Binder variants against mouse bone marrow proteoglycan

The target is the C-type lectin domain of mouse bone marrow proteoglycan.

Target sequence: SVCRRCYRGTLASIHSFSVNFGIQSAVRGINQGQVWIGGRIKGWGRCKRFRWVDGSSWNFAYWAAGQPCPGGGRCVTLCTQGGHWRLSHCVKRRPFICSY

Starting binder: GKKYSKEGKEPSKEDVDADEILELFGLPDISDKARKEFKEIVEAIKSGSKNVDKAYYKLWLFLRKHPKKGRRWYLNVNPDDPSAAVPLALNPSQ

Modelled complex:
């Protein structure tokens, strides 16, 4: 199971490069690594889709080279060094970004 | 099979709009002097110079020192403790 419970609000959704850059830039001064954002793969096979856990539209992505990698997990990280996204297995313990 | 990005767009750091970032972090009404300072910090980050870590630190300090309006973002640094929150764009929580 995944233990990413926001104190307030939900895991962040990101809908533009400017927001992605702003969040990445603010977080990079605190953390150097991968942090969870609210992106998830839902469904199976040909019905797989990306969704934000806050229910907002999946209308933007900023994947790292080679991502999303098949078999890389069903949860989405933001890499704080450059702001690019990766899939990662949802059970991995990582810091996470929330918004309210 | 679903595409990994609905839009397929490859954005770059040159597409950054500093004023959009200020509004998103709740700082639409800061002084012209503060706005200029913020834009200089963003440009230093975009340039990717060897001093970029200093620019990220200045950004973090800038975001902490100005009053905020609107949406709140935070980083939880301990996944086993929901209260381990560090505000990204707000005054420190109480």
């Amino acid at each position: 199971s995944v233990c990413r419970r926001c104190y307030r609000g939900t895991l962040a959704s990101i809908h533009s490069f400017s927001v992605n850059f702003g969040i990445q830039s603010a977080v990079r001064g605190i953390n150097q690594g991968q942090v969870w954002i609210g992106g998830r793969i839902k469904g199976w096979g040909r019905c797989k889709r990306f969704r934000w856990v806050d229910g907002s539209s999946w209308n933007f992505a900023y994947w790292a080279a080679g991502q999303p990698c098949p078999g890389g997990g069903r949860c989405v990280t933001l890499c704080t060094q450059g702001g690019h996204w990766r899939l990662s297995h949802c059970v991995k313990r990582r810091p996470f970004i929330c918004s309210y | 099979g679903k595409k990994y990005s609905k839009e397929g767009k490859e954005p770059s750091k040159e597409d950054v709009d500093a004023d959009e970032i200020l509004e998103l972090f709740g700082l639409p009404d800061i002084s012209d002097k503060a706005r200029k300072e913020f834009k200089e910090i963003v440009e230093a980050i975009k340039s990717g110079s060897k001093n970029v870590d200093k620019a990220y630190y200045k950004l973090w300090l800038f975001l902490r020192k100005h009053p905020k309006k609107g949406r709140r973002w935070y980083l939880n640094v301990n996944p086993d403790d929901p209260s381990a929150a560090v505000p990204l764009a707000l005054n420190p929580s109480q």

All structures and outcomes here are computed predictions, not measurements.

Q: With the starting binder as the incumbent, or best design so far, is its Tyr4Arg/Leu59Ile variant predicted to be better, worse or tied?

A: Worse. In the incumbent, loop residue Tyr4 rests against target Phe50, and Leu59 in helix 3 meets target Ser25. The variant cannot be placed reliably on the target. Losing the aromatic pairing may matter, but either replacement could be responsible.

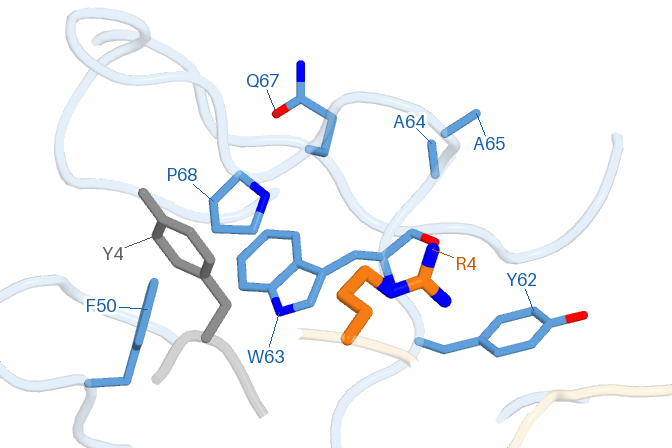
Tyr4Arg overlaid on the incumbent's pose, with the old side chain gray, the new one orange and target residues, including Phe50 and Trp63, blue. Only one of the repeated predictions is pictured each time, with dashes for its possible hydrogen bonds; the text goes by what most predictions agree on, which may be fewer bonds.

Q: Is predicted binding preserved, improved or reduced following Glu7Lys/Tyr56Glu?

A: Reduced. Binder loop residue Glu7 has no consistent partner, whereas Tyr56 in helix 3 hydrogen-bonds to target Gln24 and lies against Ser25 and Arg28. That makes the lost ring the likelier cause, though the variant's own contacts are uncertain.

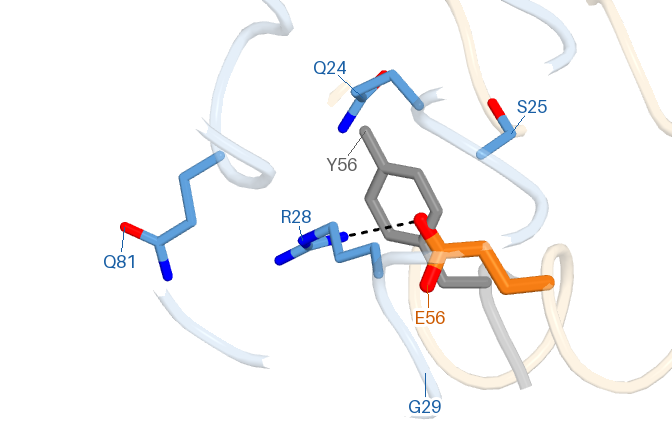
Tyr56Glu beside target Gln24, Ser25 and Arg28.

Q: Assess whether Ile45Trp/Asp80Glu damages modelled binding.

A: It does; predicted binding suffers, and no dependable pose emerges. The incumbent's Ile45, in helix 2, touches target Phe21, and its loop residue Asp80 forms a salt bridge with target Arg93. Both replacements add size, which either site may tolerate poorly.

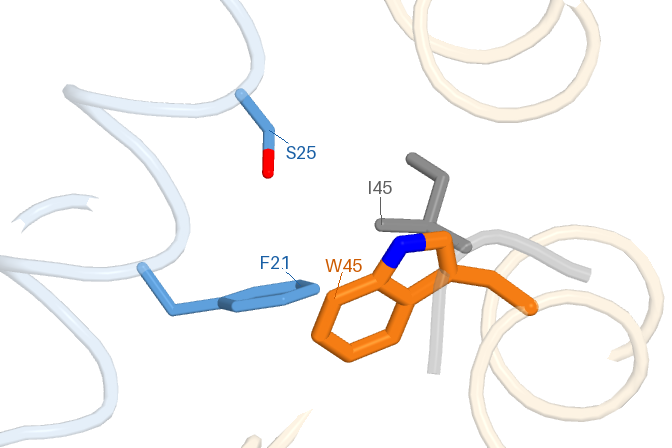
Ile45Trp overlaid near target Phe21 and Ser25.

Q: Predict the direction in which Glu7Phe/Ile21Asn shifts affinity.

A: Downward; affinity is expected to drop. Binder Glu7 has no steady contact to lose, but Ile21 in helix 1 covers target Ser18, Phe21 and Gly22. Polar asparagine may suit that patch less well, although the variant's placement is unresolved.

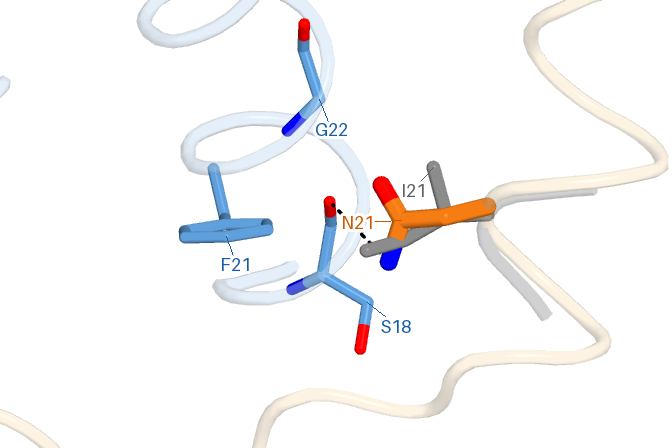
Ile21Asn beside target Ser18, Phe21 and Gly22.

Q: Tag the prediction for Gly1Tyr/Asp17Leu: better, worse or tie.

A: Worse, by a wide margin. The binder's terminal Gly1 has no regular partner, and its loop residue Asp17 makes a backbone hydrogen bond with target Ser18. With no trustworthy pose for the variant, the contacts do not explain so large a loss.

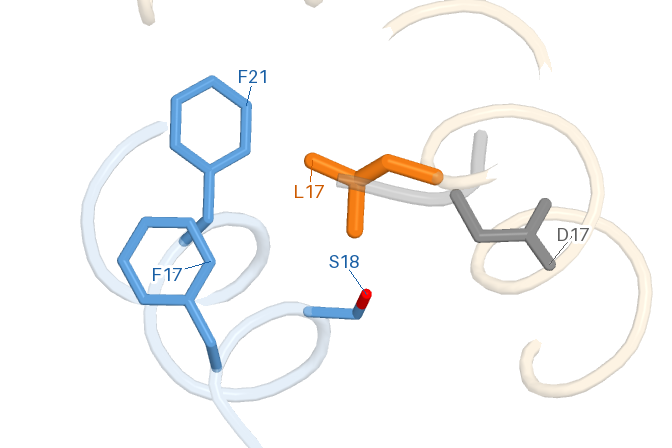
Asp17Leu overlaid near target Phe17, Ser18 and Phe21.

Q: Is computed binding preserved, improved or reduced following Val16Glu?

A: Reduced. Binder loop residue Val16 nestles against target Phe17 and Phe21. The new pose is uncertain, but this lone replacement suggests that a charged group is unwelcome beside those hydrophobic rings.

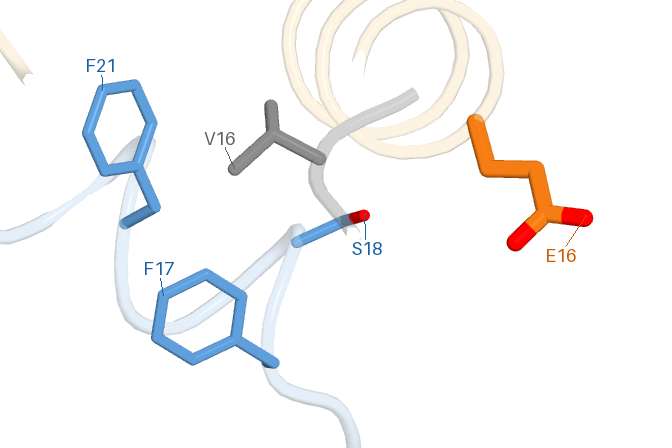
Val16Glu overlaid near target Phe17, Ser18 and Phe21.

Q: Assess whether Leu59Tyr/Ala89Gly damages modelled binding.

A: It doesn't; predicted binding improves greatly, and this variant becomes the incumbent. Where binder Leu59 meets only target Ser25, tyrosine spans Gly22, Ser25 and Ala26 and hydrogen-bonds to the Gly22 backbone. These small residues plausibly leave room for a ring to lie along the target helix. Binder Ile21 loses its contact with target Ser18. Binder loop position 89 has no steady contact either way, but its contribution cannot be separated.

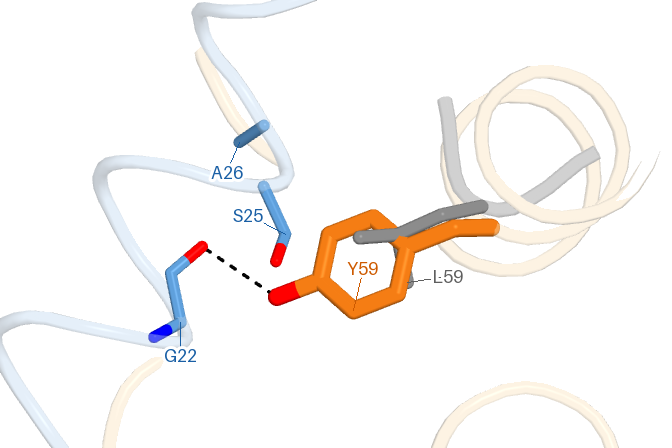
Leu59Tyr beside target Gly22, Ser25 and Ala26.

Q: Predict which way Ile21Arg/Leu75Asn moves affinity.

A: Downward; expected affinity falls sharply. The incumbent's Ile21 touches target Phe21 and Gly22, while its strand residue Leu75 sits among target Val27, Ile30, Val35, Pro95 and Phe96. Both replacements bring polar groups to greasy surfaces, which may be why no convincing pose forms.

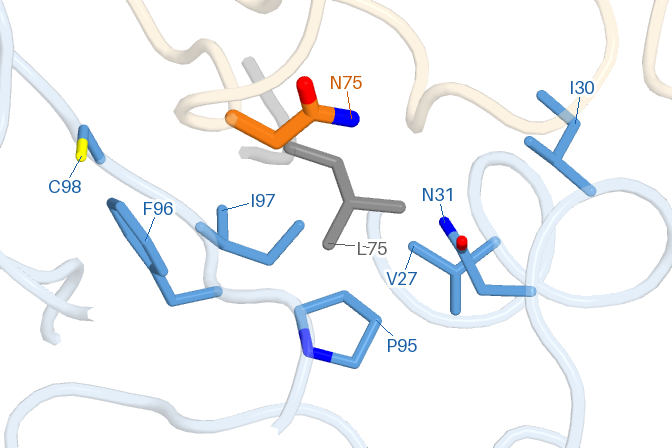
Leu75Asn among target Val27, Ile30, Pro95 and Phe96.

Q: Tag the prediction for Tyr59His/Arg72Met: better, worse or tie.

A: Much worse, with no reliable placement. Histidine may be too short to reproduce the bond from binder Tyr59 to target Gly22. However, binder loop residue Arg72, which lies against target Tyr100 and pairs with its backbone, also changes, so the cause stays open.

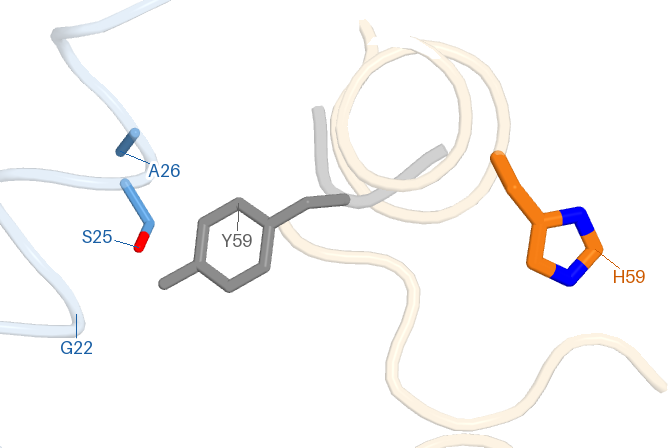
Tyr59His overlaid near target Gly22, Ser25 and Ala26.

Q: Is predicted binding preserved, improved or reduced following Lys3Arg?

A: Preserved, and the incumbent stays. Neither positive side chain at this binder loop position holds a contact with the target. A hydrogen bond appears between binder Arg71 and target Ser99, without evident benefit.

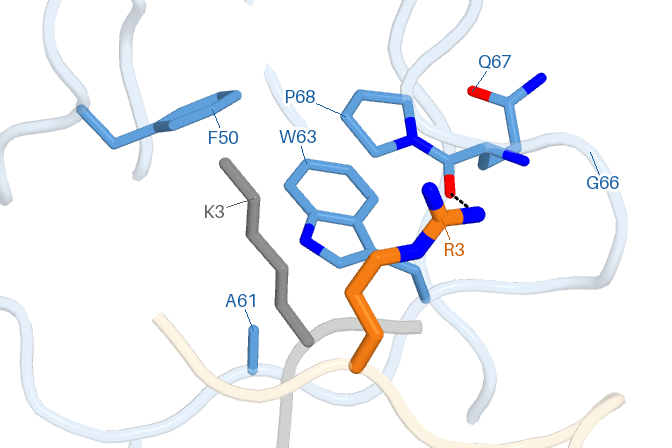
Lys3Arg near target Phe50, Ala61 and Trp63.

Q: Assess whether Lys3Gln damages modelled binding.

A: It doesn't; predicted binding is stable. Unlike lysine, glutamine settles against target Trp63, but that contact seems to add little. The replacement is not kept.

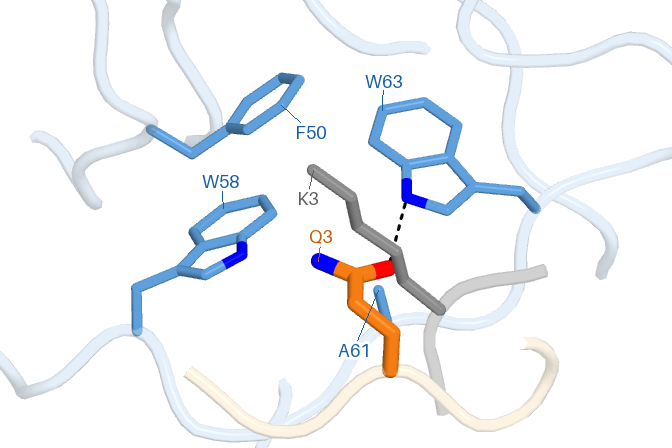
Lys3Gln near target Phe50, Trp58 and Trp63.

Q: Predict the direction in which Trp73His shifts affinity.

A: Upward; expected affinity rises, and His73 joins the incumbent. In the binder's strand, Trp73 touches target Ala12, Ile23 and Ser99. Histidine keeps only Ser99 but adds a hydrogen bond to it, while binder Leu24 now reaches target Ile23. The smaller ring may let the surfaces fit better, even though binder Glu20, Ile21 and Leu75 lose contacts with target Ser18, Phe21 and Val35, respectively.

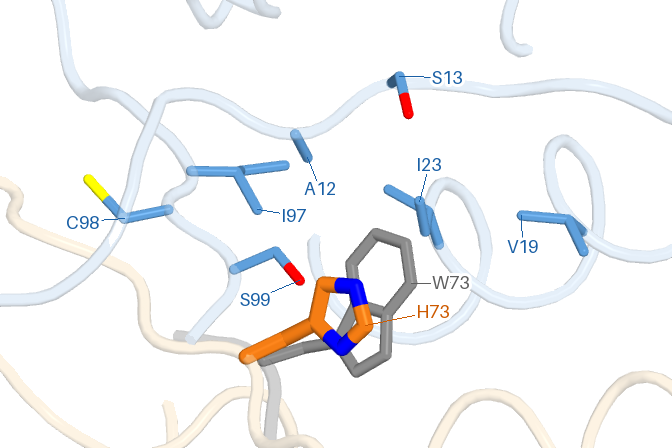
Trp73His beside target Ala12, Ile23 and Ser99.

Q: Tag the prediction for Tyr59Ser/Arg72Phe: better, worse or tie.

A: Far worse. Binder Ser59 loses the hydrogen bond to target Gly22 and only grazes Ser25 and Ala26. The binder shifts, and its position 72 leaves target Tyr100 for Ala12, Val19, Ile23, Ile97 and Ser99. Losing the tyrosine, drawing phenylalanine into a different hydrophobic patch, or both could be to blame.

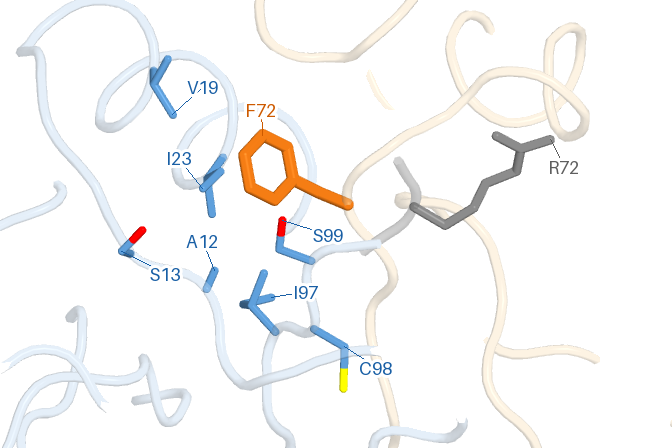
Arg72Phe near target Ala12, Val19, Ile23 and Ile97, with the old binder overlaid on the new pose.

Q: Is computed binding preserved, improved or reduced following Asp15Leu/Arg72His?

A: Preserved, so the incumbent stands. Binder His72 retains arginine's packing and backbone pairing with target Tyr100, suggesting that arginine itself is dispensable. Binder loop position 15 trades a backbone hydrogen bond with target Ser18 for glancing contact with Phe17 and Ser18, while binder Trp60 gains a hydrogen bond to the backbone of target Ser25.

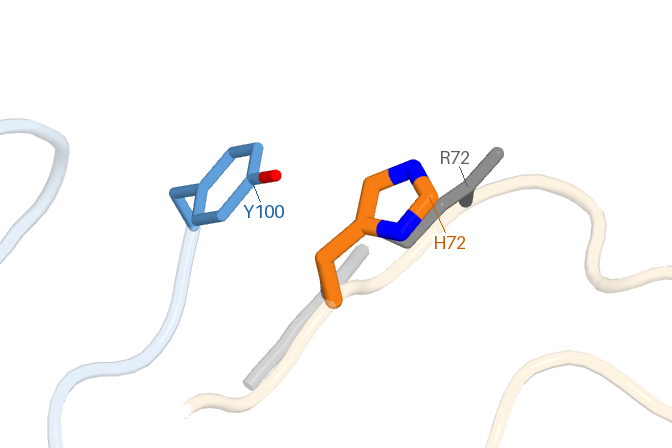
Arg72His beside target Tyr100.

Q: Assess whether Lys2Glu/Glu20Tyr damages modelled binding.

A: It does; predicted binding suffers badly. In binder helix 1, Tyr20 still lies against target Ser18 and Val19 but lacks glutamate's hydrogen bond to Ser16. Binder Leu24 and Phe25 lose contacts with the target helix, although others form elsewhere. The charge reversal at binder loop position 2 also removes a faint contact with target Trp63, so position 20 is only the likelier cause.

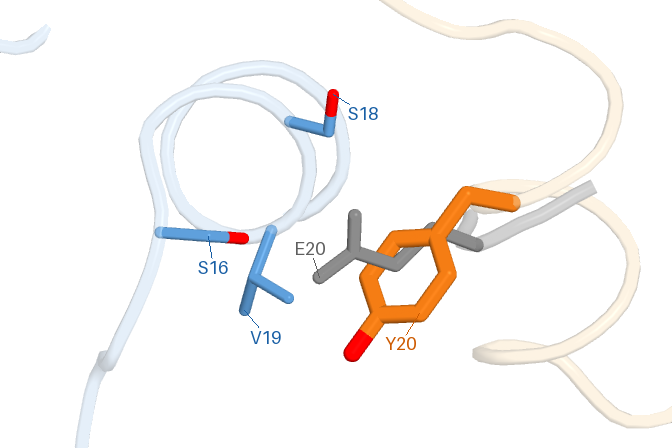
Glu20Tyr beside target Ser16, Ser18 and Val19.

Q: Predict which way Arg71Glu/Tyr74Leu moves affinity.

A: Upward; expected affinity rises, and both replacements are kept. Binder loop residue Arg71 only brushes target Ser99 and Tyr100, whereas Glu71 makes a backbone hydrogen bond with Tyr100. In the binder's strand, Leu74 keeps the backbone pairing with target Cys98 and the packing against Tyr100. It gives up tyrosine's other packing and its hydrogen bonds to the backbones of target Tyr7 and Arg8, and binder His73 loses its bond to target Ser99. The contacts therefore do not readily explain the gain.

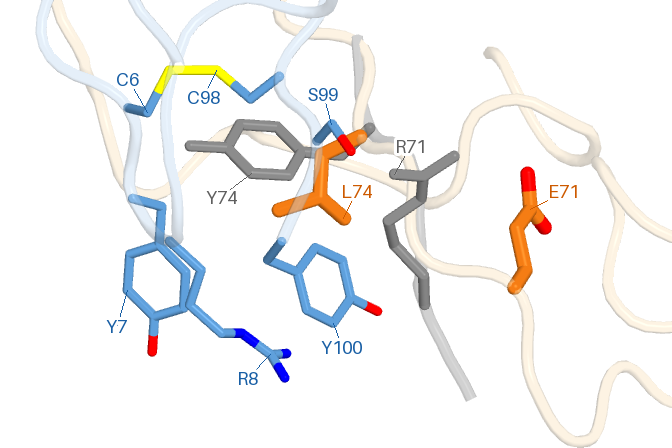
Arg71Glu/Tyr74Leu near target Tyr7, Arg8, Cys98 and Tyr100.

The best design overall carries Leu59Tyr/Arg71Glu/Trp73His/Tyr74Leu/Ala89Gly. Its interface is confidently modelled, and it is predicted to bind far better than the start.

Final binder: GKKYSKEGKEPSKEDVDADEILELFGLPDISDKARKEFKEIVEAIKSGSKNVDKAYYKYWLFLRKHPKKGERHLLNVNPDDPSAAVPLGLNPSQ

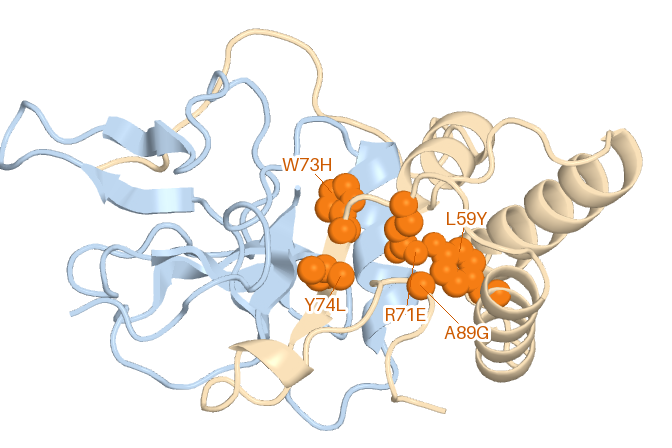
The final complex, with the target pale blue, the binder pale orange and side chains that differ from the start as orange spheres.

Along the target helix, the predictions favor hydrophobic binder residues around target Phe17, Phe21 and Gly22: Val16 most clearly, and probably Ile21 and Ile45. They also favor designs with Tyr59 over target Gly22, Ser25 and Ala26, Tyr56 beside target Ser25 and Arg28, and Glu20 bonded to target Ser16, though that evidence comes from paired replacements.

Along the target's terminal stretch, the favored design pairs the backbones of binder positions 72, 74 and 76 with target Tyr100, Cys98 and Phe96. On the binder, histidine is preferred to tryptophan at 73, leucine suffices at 74, and 75 is probably best kept hydrophobic. Binder Asp53 and Asp80 add salt bridges to target Arg28 and Arg93. The predictions argue against polar or charged groups on the hydrophobic patches, side chains smaller than tyrosine at binder position 59, and changes that break the backbone pairing.